One tyrosine gives this site its character. It sits in an exposed strand of the target, the HipA N-terminal subdomain 1 domain-containing protein from Kosmotogaceae, and the starting binder reached it from both a strand and a helix.

Target sequence: MRKAVLYYRAEPDRKIPIGFLVFDGKHYSFEYDETALKNSETSSLIDILPFSRQTVTYSNKLFPFFSRRLPDKKRRDYHTILDRFGIRNNAELELLFVNNGRLPTDNFEITEIR

Starting design, a 67-residue minibinder: QEITEEELRKAFPNFRWRVDADNILYIYAGKYSIVLDLKDFDGNIEKVYETAEEFMDYIEELEKEEQ

Computed backbone of the complex, before any changes:
Amino acid sequence: MRKAVLYYRAEPDRKIPIGFLVFDGKHYSFEYDETALKNSETSSLIDILPFSRQTVTYSNKLFPFFSRRLPDKKRRDYHTILDRFGIRNNAELELLFVNNGRLPTDNFEITEIR
Amino acid sequence: QEITEEELRKAFPNFRWRVDADNILYIYAGKYSIVLDLKDFDGNIEKVYETAEEFMDYIEELEKEEQ
Repeated sequence: MRKAVLYYRAEPDRKIPIGFLVFDGKHYSFEYDETALKNSETSSLIDILPFSRQTVTYSNKLFPFFSRRLPDKKRRDYHTILDRFGIRNNAELELLFVNNGRLPTDNFEITEIR
Repeated sequence: QEITEEELRKAFPNFRWRVDADNILYIYAGKYSIVLDLKDFDGNIEKVYETAEEFMDYIEELEKEEQ
């Protein structure tokens, strides 16, 4: 079982947990942090996210919100990228964690937890 | 070939659902939600329904183990 926290970087030195991404070996799930749902600062951020506020959301593949942060699998150099980072298994999750899933266009980041 | 809103309405008459601009189908099943990428189905609504049904059956079995 792999678990990660979705954070929003409200400031350079302050991250706010938003929710939890879980992979059980077969399926992904996402669930919001209860404090983030009640917090006025993060509630408007949650409104633009694709996940249900009230329930656990399940997917048979990595959710598009996360997978759009990864190199396109159709790139000629995709396997070279995997080799460069020493990735052998669970390529999507490992790629997601390489740079904490950061994009230059938003302030979200993802950190794996044990 | 695109899957239409009419096809989705007929396939999922008892669920709230939506499709976003990236062709991602969201189905709200009361106690949980599921996500399917419609691009994976090549316009075949019957395959969408079958996949969603199998997925919901799997999730509901998982949730029984938590009781």

That tyrosine is the target's Y58. Binder strand 3 ran alongside the target strand holding it, with S33 and V35 sharing backbone hydrogen bonds with the target there, while Y32 and the helix 2 residues F55 and I59 lay against Y58 itself. Around it were the target's H27, the proline P64, the aromatic F63 and the positively charged K61, which the binder's D37 and D40 met with salt bridges. Every structure below is a computed model and every verdict on binding a prediction drawn from how the modeled interface scored; nothing was measured.

### I34M

I34, in binder strand 3, made only marginal contact with the target's Y58. The substitution exchanged a branched nonpolar side chain for a longer, flexible one.

The mutant was predicted to bind more weakly, and the working design stayed as it was. Its interface was not modeled confidently, so there were no new contacts to read. The change in side-chain shape may have disturbed the strand, but that is a guess.

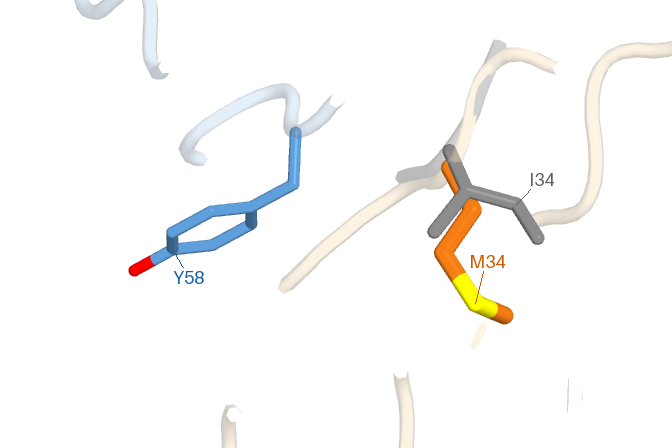
Close-up of I34M in gray (old side chain) and orange (new), with the target's Y58 in blue. In every panel, a dashed line is a polar contact in that particular model; the discussion ignores those that don't recur across predictions.

### F55N

F55, in binder helix 2, lay against the target's H27, Y58, S59 and N60. The substitution put a small polar amide in place of the aromatic ring.

Predicted affinity was lower, and F55 was kept. The model gave no reliable placement for N55. A likely reason is the loss of nonpolar surface from a position that touched four target residues.

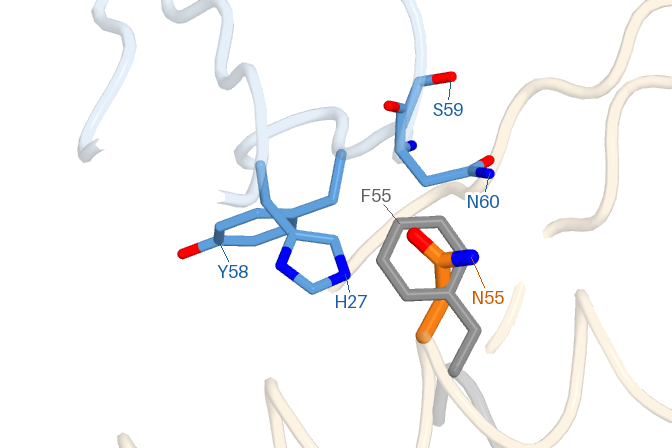
Close-up of F55N with the target's H27, Y58, S59 and N60.

### Y58F

The binder's own Y58, in helix 2, rested on the target's H27. The substitution removed only its hydroxyl and kept the ring.

This mutant was predicted to destabilize the complex, and the working design did not change. The interface was again modeled without confidence. Losing the polar hydroxyl may have mattered, although the starting model showed no hydrogen bond from it to the target.

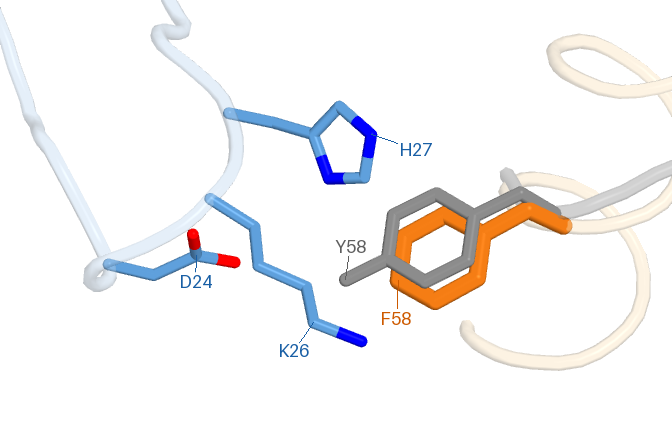
Close-up of Y58F with the target's D24, K26 and H27.

### R18F + I34F

R18, in binder strand 1, and I34, in strand 3, both sat at the margin of the interface, R18 near the target's P50 and I34 near its Y58. Both became phenylalanine.

The pair was computed to be unfavorable and was not carried forward. No dependable contacts could be read for either ring. Two bulky aromatics may have been hard to accommodate, but the test did not separate their effects.

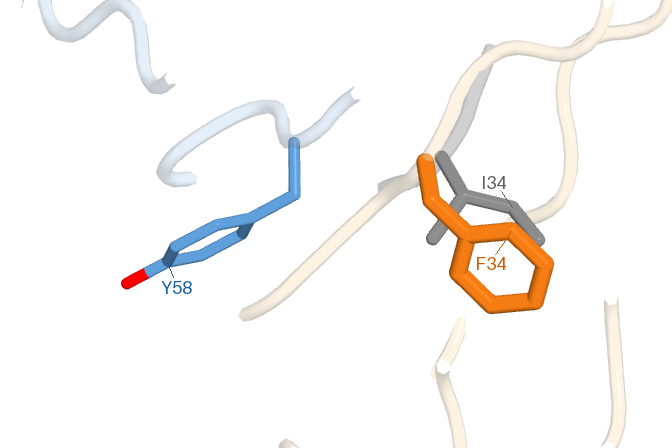
Close-up of I34F with the target's Y58.

### I59M

I59, in binder helix 2, lay against the target's Y58. Methionine is also nonpolar, but unbranched and more flexible.

Predicted affinity decreased sharply, so I59 stayed. The pose of M59 was too uncertain to interpret. Since both side chains are nonpolar, shape and flexibility are likelier causes than polarity.

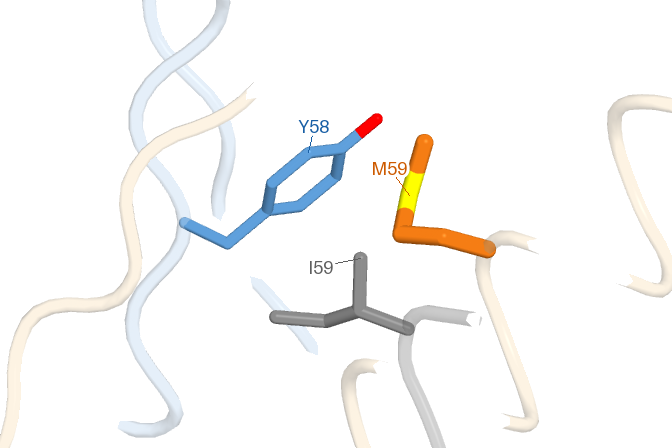
Close-up of I59M with the target's Y58.

### V35A

V35, in binder strand 3, shared a backbone hydrogen bond with the target's Y58 and placed its side chain against F63. The substitution trimmed that side chain to a single methyl.

The mutant was predicted to bind much more tightly and became the new working design. A35 kept both contacts. Elsewhere, the binder's D22 now touched the target's P64, Y26 reached T57, and S33 exchanged its packing on T57 for a hydrogen bond to it. The smaller side chain probably allowed a better fit between the two strands.

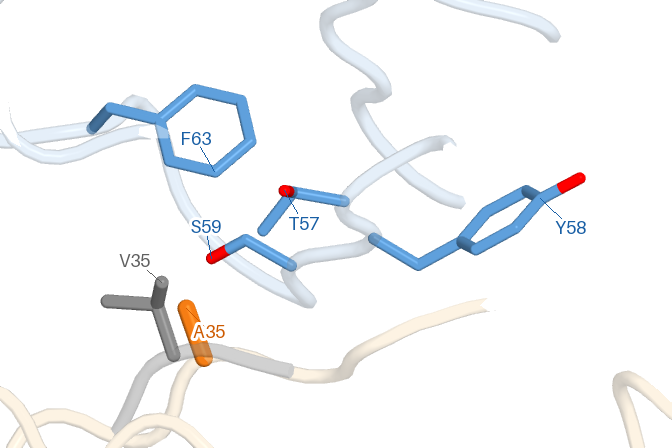
Close-up of V35A with the target's T57, Y58, S59 and F63.

### A35K

The same position was changed again, now from alanine to a long, positively charged lysine. A35 was still bonded through its backbone to the target's Y58 and in contact with F63.

The mutant was predicted to destabilize the complex strongly, and A35 was retained. No trustworthy contacts were modeled for K35. Its length and charge were probably both poorly suited to a place where a methyl group fitted beside an aromatic residue.

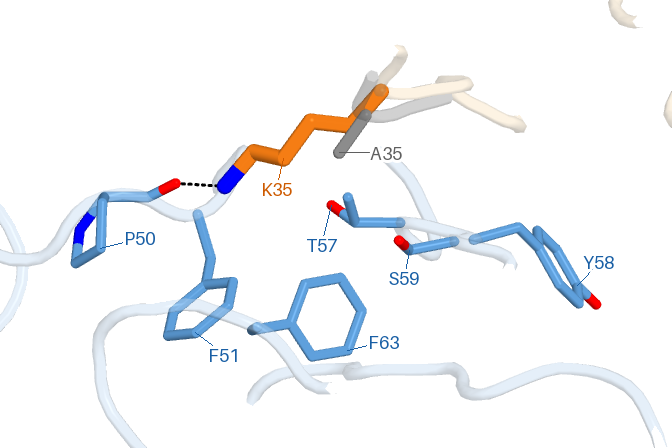
Close-up of A35K with the target's P50, F51, T57, Y58, S59 and F63.

### Y58F, now with A35

The loss of the hydroxyl from the binder's Y58 was tried again, this time in the working design carrying A35. The tyrosine still lay against the target's H27.

Predicted affinity was essentially unchanged, and the substitution was not carried forward. F58 touched both H27 and the target's Y58, while the binder's K31, S33 and A35 each gained a contact along the target strand. The retained aromatic ring probably did most of the work here; the earlier, weaker prediction shows that the background mattered.

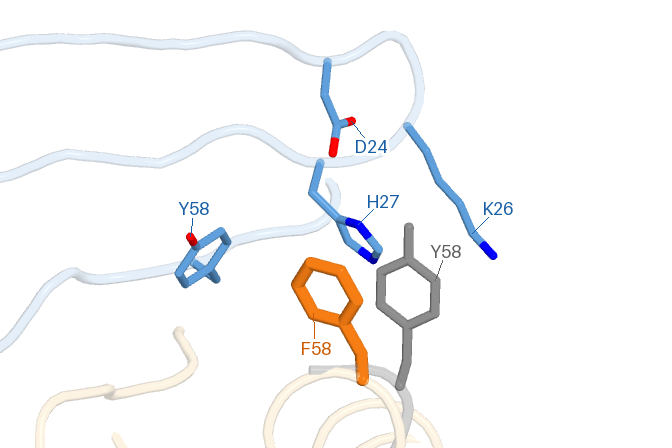
Close-up of Y58F in the A35 background with the target's D24, K26, H27 and Y58.

### D22Q

D22, in a binder loop, touched the target's P64 and formed a salt bridge with its R68. Glutamine is longer and uncharged.

The mutant was computed to be unfavorable, and D22 was kept. Q22 made only slight contact with P64, and the salt bridge was gone. Losing a negative charge opposite an arginine is the simplest explanation.

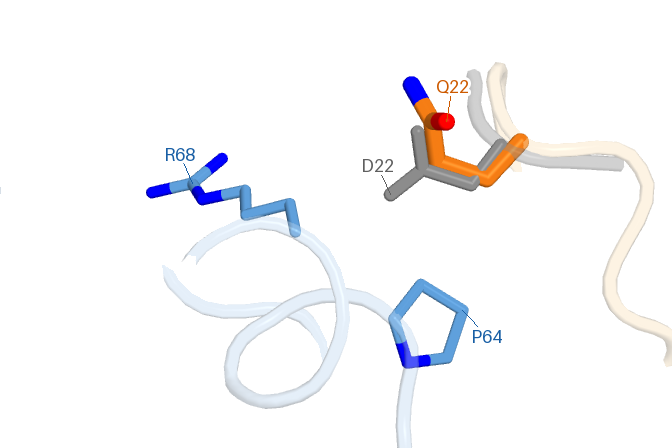
Close-up of D22Q with the target's P64 and R68.

### E5K + D37N

E5, in binder helix 1, had no steady contact with the target. D37, in strand 3, packed against the target's K61 and formed a salt bridge with it. The pair reversed the charge at the first position and neutralized it at the second.

Predicted affinity was lower, and neither substitution was kept. N37 lost its hold on K61, although the binder's D40 gained packing there. The missing charge at 37 is a plausible cause, but E5K was not tested separately.

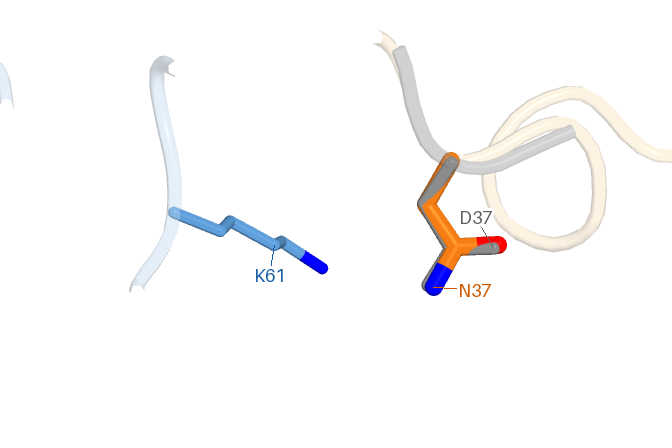
Close-up of D37N with the target's K61.

### R18F + F55N

In the working design, R18 hydrogen-bonded to the backbone of the target's P50, and F55 packed against H27, Y58 and S59. This mutant changed both, to phenylalanine and asparagine.

It was predicted to bind more weakly, and the working design stood. F18 scarcely met P50. N55 hydrogen-bonded to H27 but lost its other contacts, while the binder's Y58 gained a hydrogen bond to D24 and Y28 let go of S52. One new polar contact probably did not repay the lost nonpolar packing, though the two substitutions cannot be judged apart.

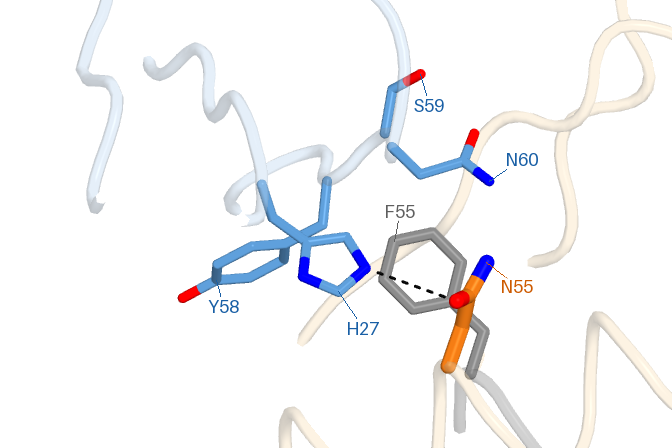
Close-up of F55N, from the double mutant, with the target's H27, Y58, S59 and N60.

### A35H

A35 still had its backbone bond to the target's Y58 and its contact with F63. Histidine brought a larger, polar ring.

The mutant was predicted to destabilize the complex by a wide margin, and A35 remained. H35 kept the backbone bond but turned to T57 in place of F63. The binder's R18, D22 and Y26 also lost contacts, with P50, P64 and T57 respectively. The ring was probably too large for this close strand pairing.

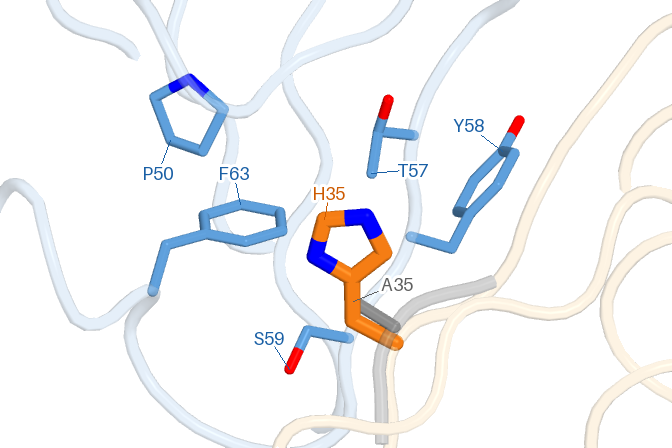
Close-up of A35H with the target's P50, T57, Y58, S59 and F63.

### K31F + D40E

K31, in a binder loop, only grazed the target's T55 and V56, while D40, in another loop, formed a salt bridge with K61. The substitutions introduced an aromatic ring at 31 and a longer acid at 40.

Predicted affinity decreased, and the working design was unchanged. F31 touched the same residues as lightly as before. E40 kept the salt bridge and added packing on K61, while D37 lost its packing there. These contacts do not clearly explain the result, and neither substitution can be blamed alone.

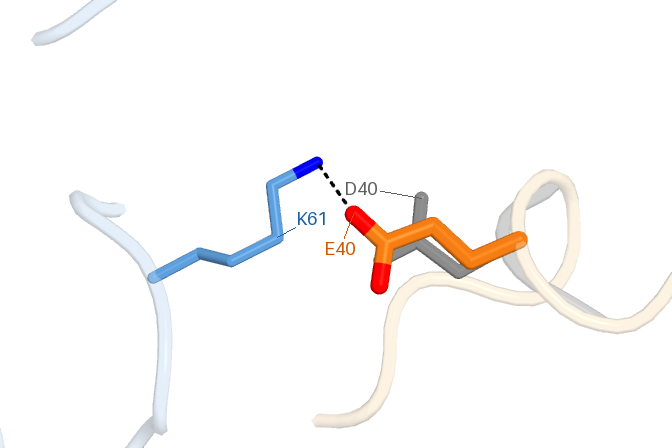
Close-up of D40E with the target's K61.

### A35R

Position 35 next received arginine, long and positively charged, in place of the alanine beside the target's Y58 and F63.

This was computed to be highly unfavorable, and A35 stayed. R35 kept the backbone bond and the F63 contact and even added S59 and P64. However, R18, D22 and I24 lost their contacts with the target's prolines P50 and P64. The bulky side chain probably displaced neighbors whose contacts were worth more than its own.

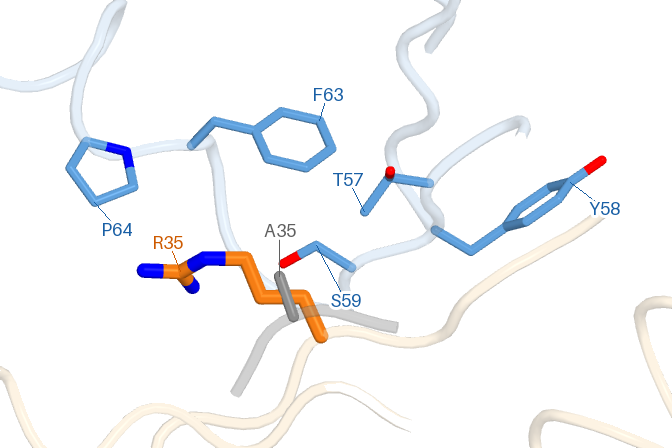
Close-up of A35R with the target's T57, Y58, S59, F63 and P64.

### F55R + I59M

Both of these helix 2 residues lay against the target's Y58, and F55 also touched H27 and S59. The mutant placed a charged arginine at 55 and a flexible methionine at 59.

It was predicted to bind more weakly and was set aside. R55 hydrogen-bonded to and packed on N60 but left H27, Y58 and S59. M59 still touched Y58. Trading an aromatic ring for a charged chain is a likely contributor, though the pair was not split.

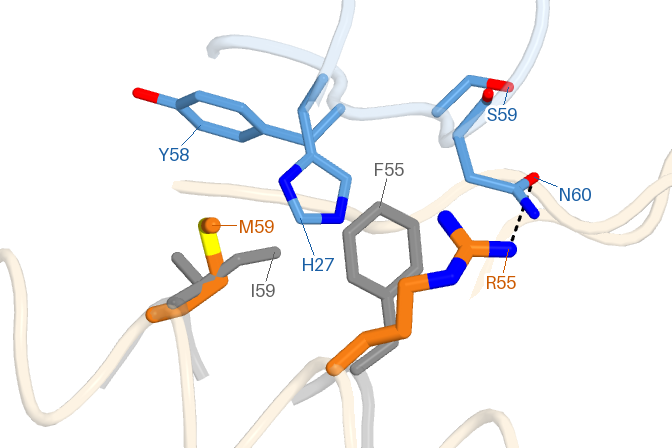
Close-up of F55R and I59M with the target's H27, Y58, S59 and N60.

### A29R + F55I

A29, in binder strand 2, had no steady contact with the target, and F55 was still packed on H27, Y58 and S59. The substitutions were arginine at 29 and isoleucine, smaller but still nonpolar, at 55.

The mutant was predicted to stabilize the complex and became the working design. R29 made no steady contact. I55 lay on S59 and N60, and the binder's K31, S33 and A35 gained contacts along the target strand, while D22, Y26 and Y28 lost some. A compact nonpolar side chain may have suited position 55, but A29R could also have contributed.

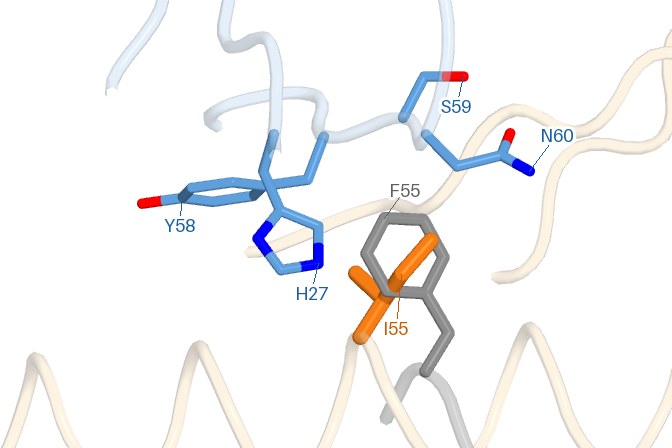
Close-up of F55I with the target's H27, Y58, S59 and N60.

### I55K

I55 now packed on the target's S59 and N60. Lysine replaced it with a longer, positively charged side chain.

Predicted affinity was much lower, and I55 was kept. K55 hydrogen-bonded to N60 but no longer packed on the target. D22, Y26 and Y28 regained contacts, yet S33, A35 and D37 each lost one. Replacing a nonpolar side chain with a charged one probably cost more than the single hydrogen bond returned.

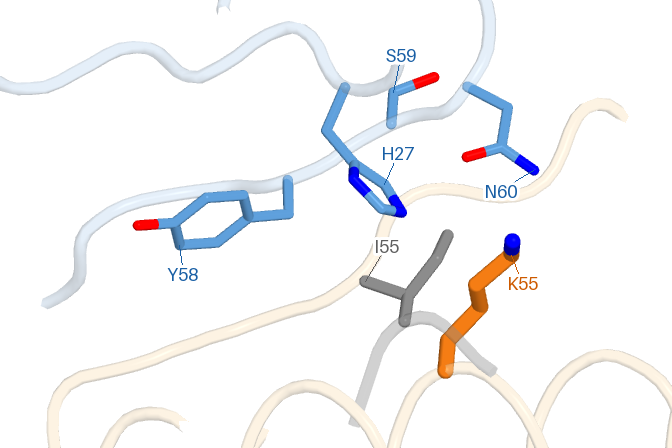
Close-up of I55K with the target's H27, Y58, S59 and N60.

### D42P + E46K

D42, in a binder loop, and E46, in helix 2, both lacked steady contact with the target. They became proline and lysine.

The pair was predicted to leave affinity about the same, and the working design was not altered. Neither new residue made steady contact, which fits the neutral result.

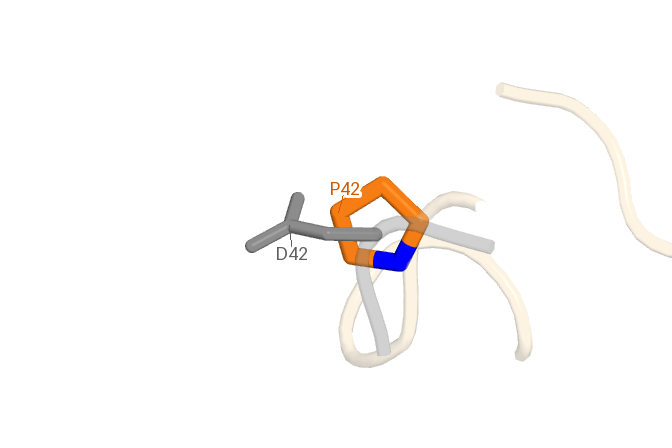
Close-up of D42P, with no target residue near enough to be drawn.

### Y28W + S33A

Y28, in binder strand 2, brushed the target's S52 and T55. S33, in strand 3, hydrogen-bonded to T55 and T57, packed on T55, and shared backbone hydrogen bonds with V56 and Y58. The mutant combined a larger aromatic at 28 with a plain methyl at 33.

Predicted affinity was practically unchanged, so the working design stayed. W28 gained a hydrogen bond to S52. A33 kept its backbone bonds and packed on T57 but lost the hydrogen bonds to T55 and T57. The gain and the loss may have offset each other.

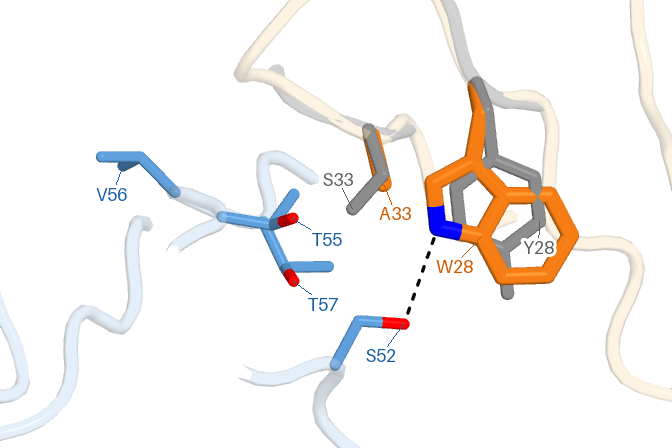
Close-up of Y28W and S33A with the target's S52, T55, V56 and T57.

### The overall best

The best design was the A29R + F55I mutant built on V35A. It was predicted to bind far more tightly than the starting design.

Final design: QEITEEELRKAFPNFRWRVDADNILYIYRGKYSIALDLKDFDGNIEKVYETAEEIMDYIEELEKEEQ

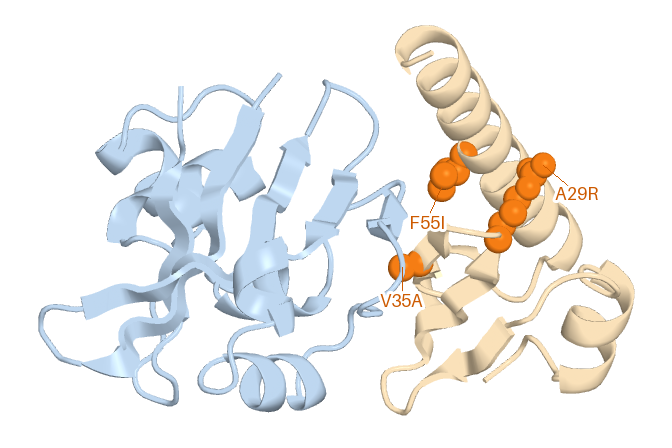
The whole final complex, with the target pale blue, the binder pale orange, and the side chains that differ from the start as orange spheres.

### What this target wants from a binder

The predictions favored a binder strand paired with target residues V56 to S59 and a helix covering Y58. Binder position 35 carried the clearest lesson: alanine was best, valine was much weaker, and lysine, histidine and arginine were all strongly unfavorable. A small side chain belongs there, even when a larger one can reach more of the target.

Position 55 favored a nonpolar side chain. Isoleucine appeared in the best design, though its gain came together with A29R. Lysine alone was much worse, as was asparagine, less severely, and arginine did poorly alongside I59M. At 59, isoleucine was strongly preferred to methionine when tested alone. Position 58 suited an aromatic ring, while the value of its hydroxyl depended on the background.

Acids suited the target's positive charges: D22 faced R68, and D37 and D40 faced K61. Removing the charge at 22 was unfavorable; the evidence at 37 is less certain because E5K came with it. At 33, the backbone bonds appeared more important than the serine side chain, though Y28W may have hidden a cost. The main things to avoid are bulk at 35 and polar or charged side chains at 55.